Mutating an antibody Fv against RaiA

The target was the ribosome-associated translation inhibitor RaiA from a Gemmatimonadota bacterium, possibly a single domain of it: MKVEIVARHCELDDALREKAESIVDRWPRYDSSASHARLAFDVQGSSHTVDAQVWRDRHEPVAAKGEGGDFRAALDEVDERIRRILRKDKQKRSKHQTEPADFPG

The starting Fv, numbered sequentially along each chain, was: VH: QVQLLESGAVLARPGTSVKISCKASGFNFTWWIMHWVKQRPGQGLEWIGGNDPEDGETMYDPKFQGRVTITADTSTSTVFMELSSLRSEDTAVYYCARSKNGGLGYWGQGTLVTVSS VL: DIQMTQSPSSLSASVGDRVTITCKASQDIENQLSWYQQKPEKAPKSLIYYAYYLEDGVPSRFSGSGSGTDYTLTISSLQPEDFATYYCLQYYGYPLTFGGGTKVEIK

This is the structural model for those sequences.
Amino acid sequence: MKVEIVARHCELDDALREKAESIVDRWPRYDSSASHARLAFDVQGSSHTVDAQVWRDRHEPVAAKGEGGDFRAALDEVDERIRRILRKDKQKRSKHQTEPADFPG
Amino acid sequence: QVQLLESGAVLARPGTSVKISCKASGFNFTWWIMHWVKQRPGQGLEWIGGNDPEDGETMYDPKFQGRVTITADTSTSTVFMELSSLRSEDTAVYYCARSKNGGLGYWGQGTLVTVSS
Amino acid sequence: DIQMTQSPSSLSASVGDRVTITCKASQDIENQLSWYQQKPEKAPKSLIYYAYYLEDGVPSRFSGSGSGTDYTLTISSLQPEDFATYYCLQYYGYPLTFGGGTKVEIK
Repeated sequence: MKVEIVARHCELDDALREKAESIVDRWPRYDSSASHARLAFDVQGSSHTVDAQVWRDRHEPVAAKGEGGDFRAALDEVDERIRRILRKDKQKRSKHQTEPADFPG
Repeated sequence: QVQLLESGAVLARPGTSVKISCKASGFNFTWWIMHWVKQRPGQGLEWIGGNDPEDGETMYDPKFQGRVTITADTSTSTVFMELSSLRSEDTAVYYCARSKNGGLGYWGQGTLVTVSS
Repeated sequence: DIQMTQSPSSLSASVGDRVTITCKASQDIENQLSWYQQKPEKAPKSLIYYAYYLEDGVPSRFSGSGSGTDYTLTISSLQPEDFATYYCLQYYGYPLTFGGGTKVEIK
């Protein structure tokens, strides 16, 4: 999946960028219609935030925000929220399908 | 720089097993799914299976299930594929690959496995 | 399993020609499709992901299109270095499956 990473009032090191890319790359496992994402990293004082927007073919975008004491914590929270939204939405669309046990949502 | 270095060519007899390796560098090994792909001489590409180190899950093409074991050693950043009960149609180049953007973005150079009596 | 039918199996074209290669999936794969180039005795190289996004460093003469079950790789002006075999891969569902390949010969 294509990802755009935006840093506001901060700079992101290579390791954090790689982690964000790896997380986003897994999101289509929960909803294969996901086409691209934007992650906006921001810090105000000690509060670190990540805003995620995920565009999907033929479906409305999903969005979530993560917050924490550092960007890794904020990123992990936004990942958990996006995974949950994508899984829940796919379950509604797949009323008569049996989901694989590994990654049901 | 992402690099996938595969183990050397193997000559094996029918009915035996082979285990080949793919050592990864230039990225955080446990953050990415690793895959194995088969290509018989003069033939197309065939996905064998993959390993997701996030949850330890391994997926296989049903055609290989029961004969293939994919494992990983995170301490050495190495993924393995073991293929048992070898037969002549197992003669092929075996590629390891890392996921990128959902597809197979980075590839090893391939390991030739030759099965002959 | 999702079947990928790739056509043609081979073609010959001149430098400067527009070349199209198609892949048809046995079900809707929601653009979860990538294209690869493979030269003799080399590993495949990723060209396109999500049906139409170019990988970094891939020349702009390569493009992808399609949706649902029908997908196309286009080379707008064939170059001598484009002699290769091309493959599609669906990654919508496991097992991942490749198309049968298209060998492009330059005359």

All structures and binding effects here were predicted from modelled interfaces, and none was measured.

Step 1. We began with light Y53M, in CDR-L2, where the tyrosine lay against target K2. With this mutation, the target was predicted to find the antibody an essentially unchanged partner. Methionine rested against K2 as well, which suggested that a flexible, greasy side chain could cover the lysine about as well as a ring. The starting design remained our template, the best design so far and the one on which the next mutation was made.

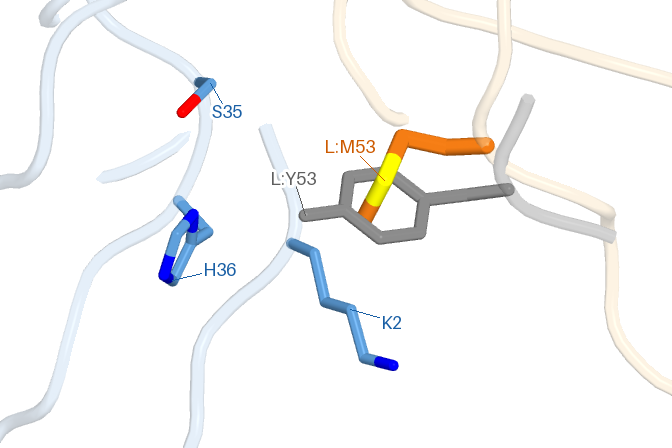
Light Y53M is shown with target K2, S35 and H36, with the old side chain in gray, the new one in orange and target residues in blue. The close-ups each come from a single predicted structure, whose polar contacts are dashed; the text goes by what most predictions agree on, which may be fewer bonds.

Step 2. Light Y53W put a larger ring in place of that same tyrosine beside target K2. The predicted affinity was about level, and the template stayed. Tryptophan touched target K2 and H36 and hydrogen-bonded to the backbone of S35. Light E30, Y49 and Y52 picked up contacts too, although E30 lost its hydrogen bond to the backbone of target S33. So a busier interface did not necessarily mean a better one.

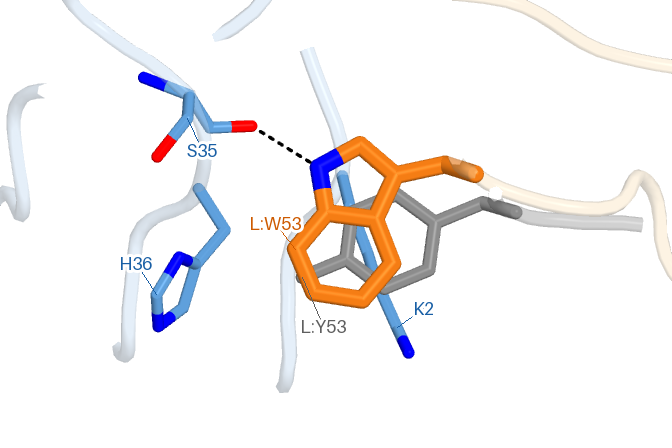
Light Y53W is shown with target K2, S35 and H36.

Step 3. Next came heavy E54G, in CDR-H2. The glutamate lay along target R26 and formed salt bridges with both R26 and R83. The computed verdict for binding was impairment, so we kept the glutamate. Glycine made no lasting contact with the target. Most likely, these helical arginines needed an acidic partner long enough to reach them.

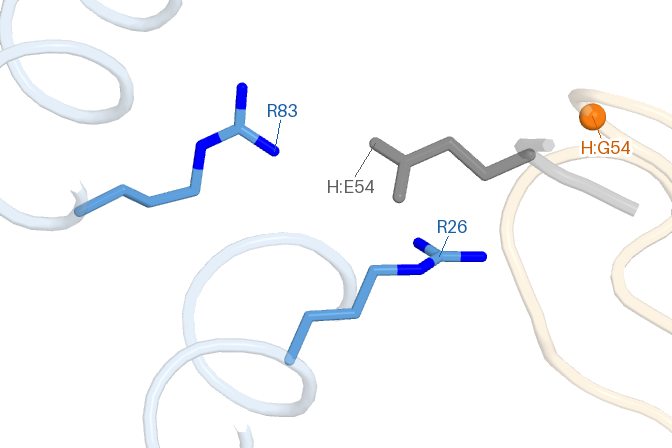
Heavy E54G is shown with target R26 and R83.

Step 4. Heavy G102R changed a CDR-H3 glycine whose backbone hydrogen-bonded to target D25. This mutation sharply decreased the predicted affinity and was dropped. The complex could no longer be modelled with confidence, so there were no new contacts to interpret. An arginine near an aspartate might sound attractive, but perhaps there was no room for it, or the loop needed a backbone shape that glycine adopts more easily.

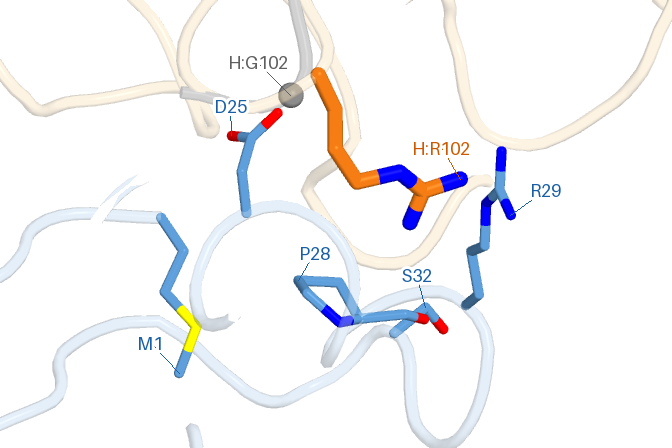
Heavy G102R is shown with target M1, D25, P28, R29 and S32.

Step 5. Heavy T58I altered a CDR-H2 threonine that had no consistent contact with the target. Binding was expected to increase relative to the template, and this variant became the new template. Isoleucine made no consistent contact either, so the contacts did not explain the gain. An indirect effect on the loop carrying heavy D52 and E54 was one possibility.

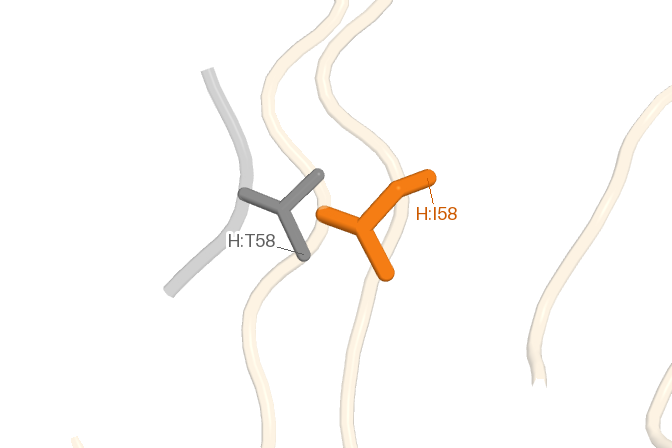
Heavy T58I is shown with no target residue close enough to be drawn.

Step 6. We returned to CDR-L2 with light Y50T. The tyrosine sat against target A34, S35 and D57, and hydrogen-bonded to D57 and the backbone of S33. The mutation reduced predicted binding, and the template was retained. Threonine kept only the contact with S35. Although it also has a hydroxyl, it was probably too short to reach D57 and the loop backbone.

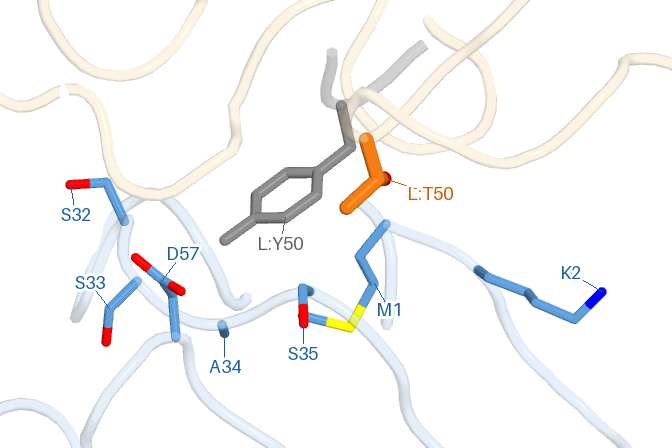
Light Y50T is shown with target S32, S33, A34, S35 and D57.

Step 7. Heavy N101Q lengthened a CDR-H3 side chain by one carbon. The asparagine used its backbone to hydrogen-bond with target D25 and the backbone of M1. In the model, the target found this variant a looser partner, and we set it aside. Glutamine preserved those bonds, leaving no obvious cause among the contacts. The shorter amide may simply have suited the loop better.

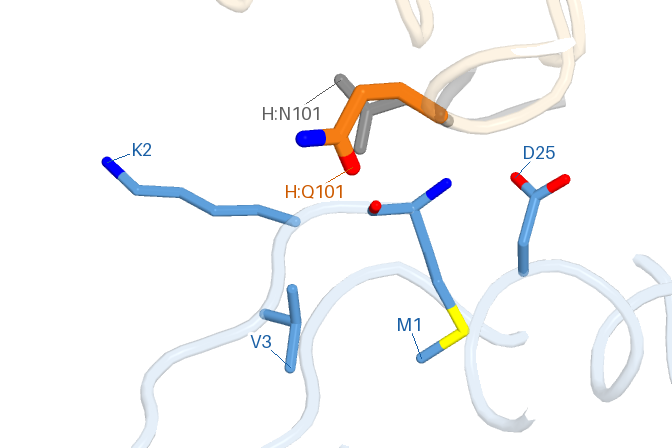
Heavy N101Q is shown with target M1, K2, V3 and D25.

Step 8. Heavy S99E, also in CDR-H3, replaced a serine that only grazed target D25. Predicted affinity was severely compromised, and the serine stayed. The glutamate brought its negative charge close to that of D25, while the backbone hydrogen bonds from heavy G102 to target D25 and from heavy W31 to target R26 disappeared. Repulsion, perhaps with some crowding, plausibly unsettled this whole part of the interface.

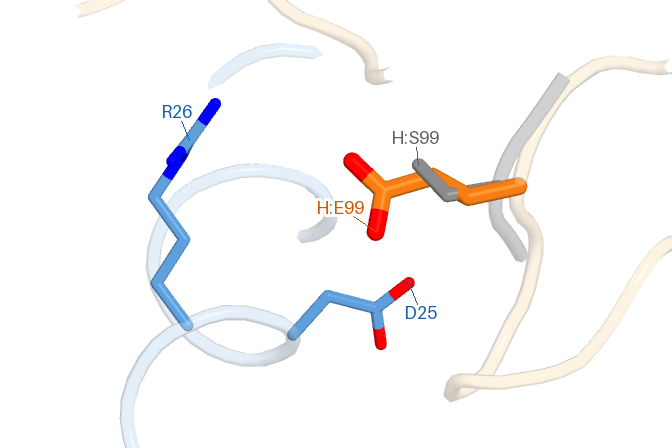
Heavy S99E is shown with target D25 and R26.

Step 9. Heavy W31Q took us to CDR-H1. The tryptophan lay across A15, E18 and K19 on a target helix, and its backbone hydrogen-bonded to target R26. The predicted verdict was a large impairment, so the template stood. No reliable bound arrangement emerged with glutamine. The likely lesson was that the broad ring covered the alanine and the hydrocarbon stretches of its charged neighbours in a way that a slimmer, polar side chain could not.

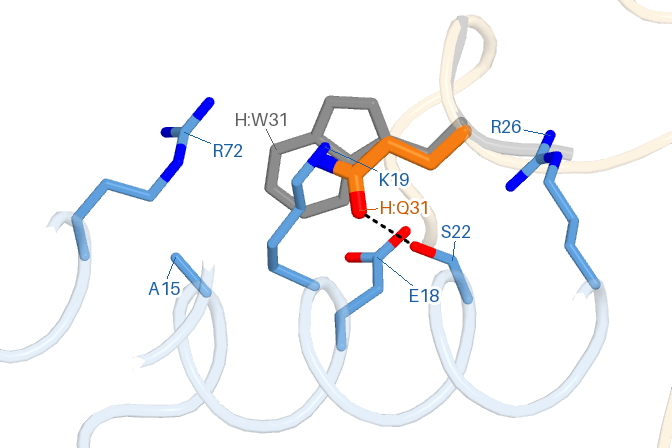
Heavy W31Q is shown with target A15, E18, K19, S22, R26 and R72.

Step 10. Light Y50K revisited the tyrosine that touched target A34 and S35 and hydrogen-bonded to D57 and the S33 backbone. This mutation increased the predicted affinity and joined heavy T58I in the template. Lysine formed a salt bridge with target D57, hydrogen-bonded to the S32 backbone and still lay against S35. Light E30 was also no longer close to the like charge of target D31. Meanwhile, heavy G102 lost its bond to target D25, and heavy N101 switched to its side chain to bond with the target M1 backbone. Set beside the threonine result, this suggested that the position rewarded reach, especially with a positive charge to meet D57.

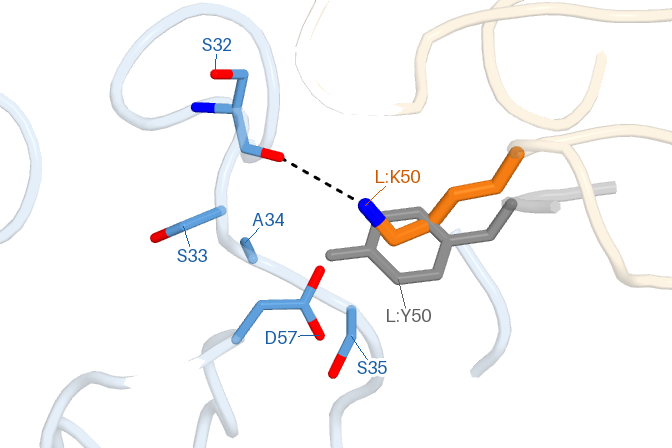
Light Y50K is shown with target S32, S33, A34, S35 and D57.

Step 11. Heavy F27Y added a hydroxyl to a CDR-H1 phenylalanine that just brushed target E18. Binding was expected to fall far below that of the template, and the mutation was discarded. Tyrosine brushed E18 in the same way, heavy N28 gained contacts with E18, and heavy G102 recovered its bond to target D25. None of that accounted for the loss. This phenylalanine often tucks into the antibody to support the loop, where a hydroxyl might have fitted poorly.

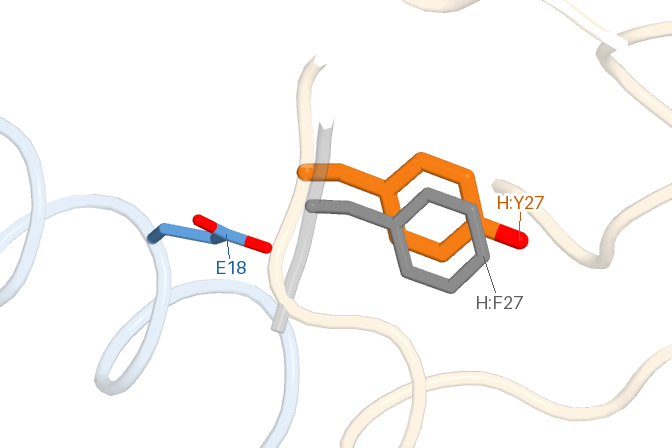
Heavy F27Y is shown with target E18.

Step 12. Heavy K100P replaced a CDR-H3 lysine that made only glancing contact with target D25. It greatly reduced predicted binding, so we kept the lysine. Proline was similarly marginal to D25, and new contacts appeared between heavy N101 and target M1 and between light Y53 and target S35. Again the contacts offered no explanation. Proline restricts the backbone and lacks an amide hydrogen, so it may have strained the loop, and losing a positive charge near D25 could also have mattered.

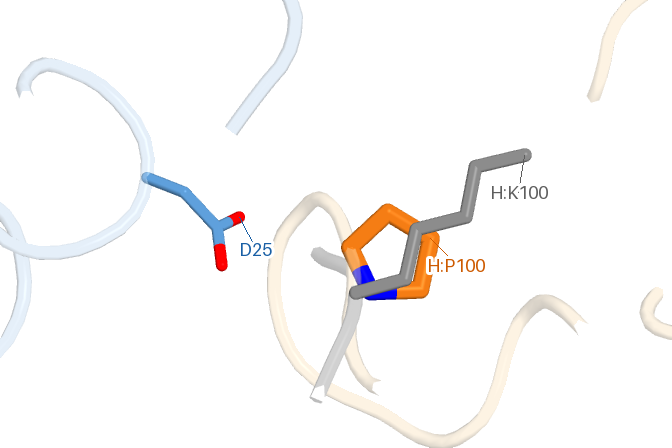
Heavy K100P is shown with target D25.

Step 13. Heavy W31E put an acid in place of the tryptophan covering target A15, E18 and K19. The target was predicted to find this a far looser partner, and the template was unchanged. As with glutamine, the model gave no trustworthy placement of the antibody. Because the neutral and the charged replacement both fared badly, the missing ring seemed a better explanation than repulsion from E18 alone.

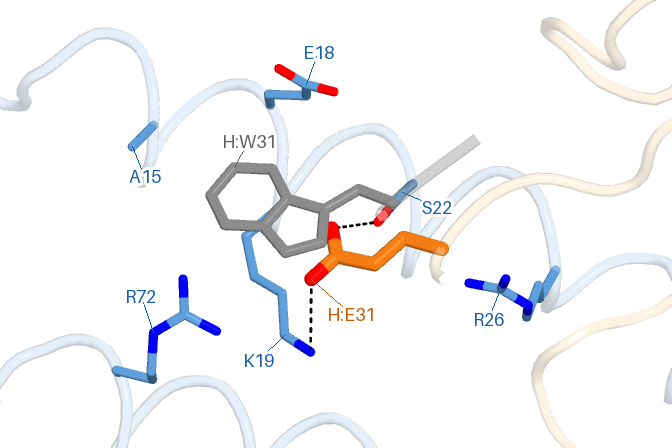
Heavy W31E is shown with target A15, E18, K19, S22, R26 and R72.

Step 14. Heavy D52Y changed the CDR-H2 aspartate that formed salt bridges with target R26 and R29. Computed affinity was badly compromised, and the aspartate was retained. Tyrosine hydrogen-bonded to R26 and reached F103 and P104 in the target's tail, but the aspartate's salt bridges were gone, as was the one between heavy E54 and target R26. Apparently, the extra surface could not repay the disruption of this charged cluster.

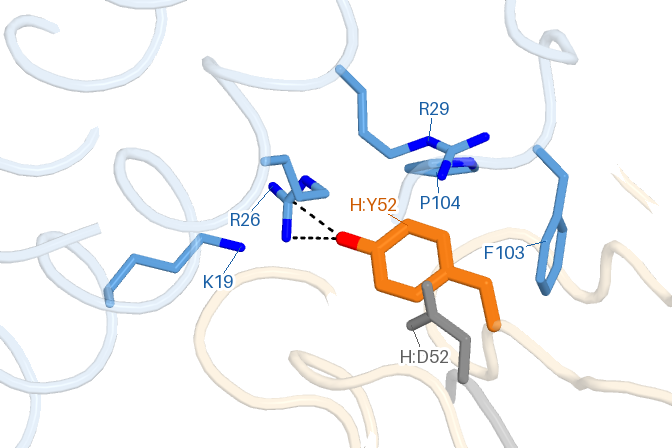
Heavy D52Y is shown with target R26, R29, F103 and P104.

Step 15. Light Y53M came up again, this time on the template carrying heavy T58I and light Y50K, in which the tyrosine had no stable target contact. The predicted verdict was improvement, and the mutation was carried forward. Methionine only skimmed target S35, but its neighbour, light Y52, now leaned against target D57 and hydrogen-bonded to it. The benefit may therefore have come from letting the loop settle around D57. A mutation that had been neutral in step 1 behaved differently once its surroundings had changed.

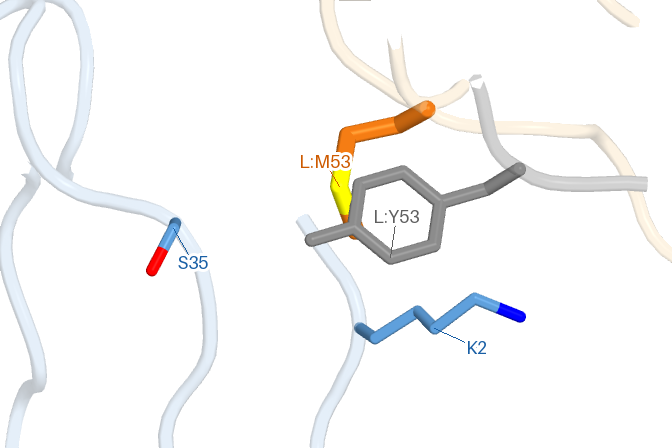
Light Y53M is shown with target K2 and S35.

Step 16. Light Y94N, in CDR-L3, replaced a tyrosine resting against target F103. The mutation left predicted affinity about the same, so the template kept its tyrosine. Asparagine made only faint contact with target A101, D102 and F103. Heavy E57 gained contact with F103, while light Y52 no longer leaned on target D57. The tyrosine's contact with the tail thus appeared dispensable, or at least replaceable.

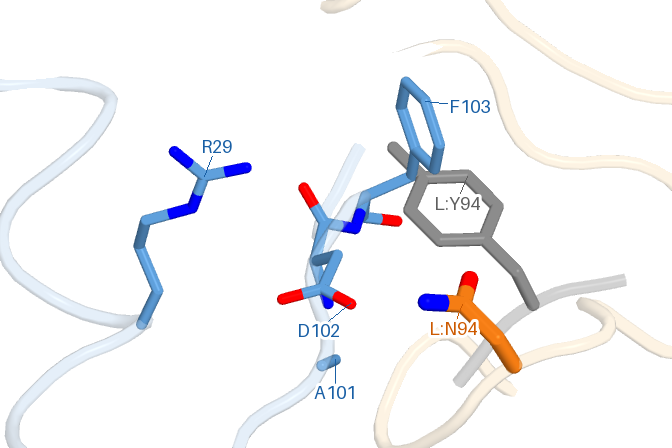
Light Y94N is shown with target A101, D102 and F103.

The best design overall combined heavy T58I with light Y50K/Y53M. It was predicted to bind far better than the starting design, with a confidently modelled interface, and its sequence was: VH: QVQLLESGAVLARPGTSVKISCKASGFNFTWWIMHWVKQRPGQGLEWIGGNDPEDGEIMYDPKFQGRVTITADTSTSTVFMELSSLRSEDTAVYYCARSKNGGLGYWGQGTLVTVSS VL: DIQMTQSPSSLSASVGDRVTITCKASQDIENQLSWYQQKPEKAPKSLIYKAYMLEDGVPSRFSGSGSGTDYTLTISSLQPEDFATYYCLQYYGYPLTFGGGTKVEIK

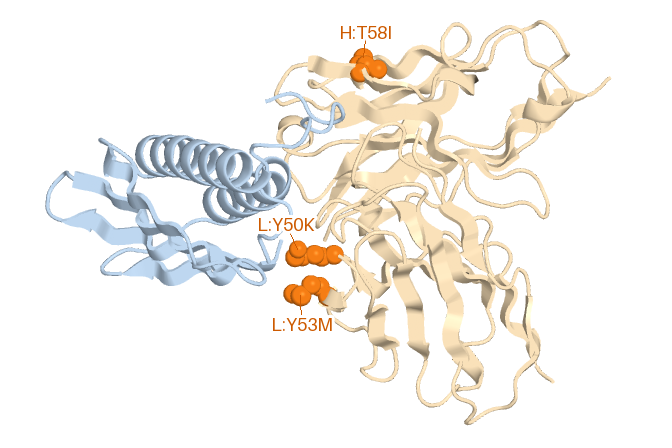
The final complex is shown with the target in pale blue, the antibody in pale orange and the side chains that differ from the start as orange spheres.

So what did RaiA want from a binder? On the heavy chain, the predictions favored a broad aromatic ring at W31, over target A15, E18 and K19, and acids at D52 and E54, facing target R26, R29 and R83. Heavy N28 and W32 also engaged the helix around target E18, although neither was mutated. Near target D25, the predictions favored leaving heavy S99, K100, N101 and G102 as they were. Isoleucine was preferred at heavy 58, for reasons the contacts did not reveal.

On the light chain, they favored a long, positive side chain at 50 to pair with target D57 and, in that setting, methionine at 53, with light Y52 also meeting D57. Light E30 and Q32, both untested, bonded to target S32, and E30 paired with target K90, while light 94 tolerated a smaller, polar residue.

The changes to avoid, by these predictions, were removing the heavy W31 ring or either acid facing the arginines, placing an acid beside target D25, adding bulk or proline at the tested CDR-H3 positions, putting a hydroxyl on heavy F27, and shortening light 50 until it could no longer reach target D57.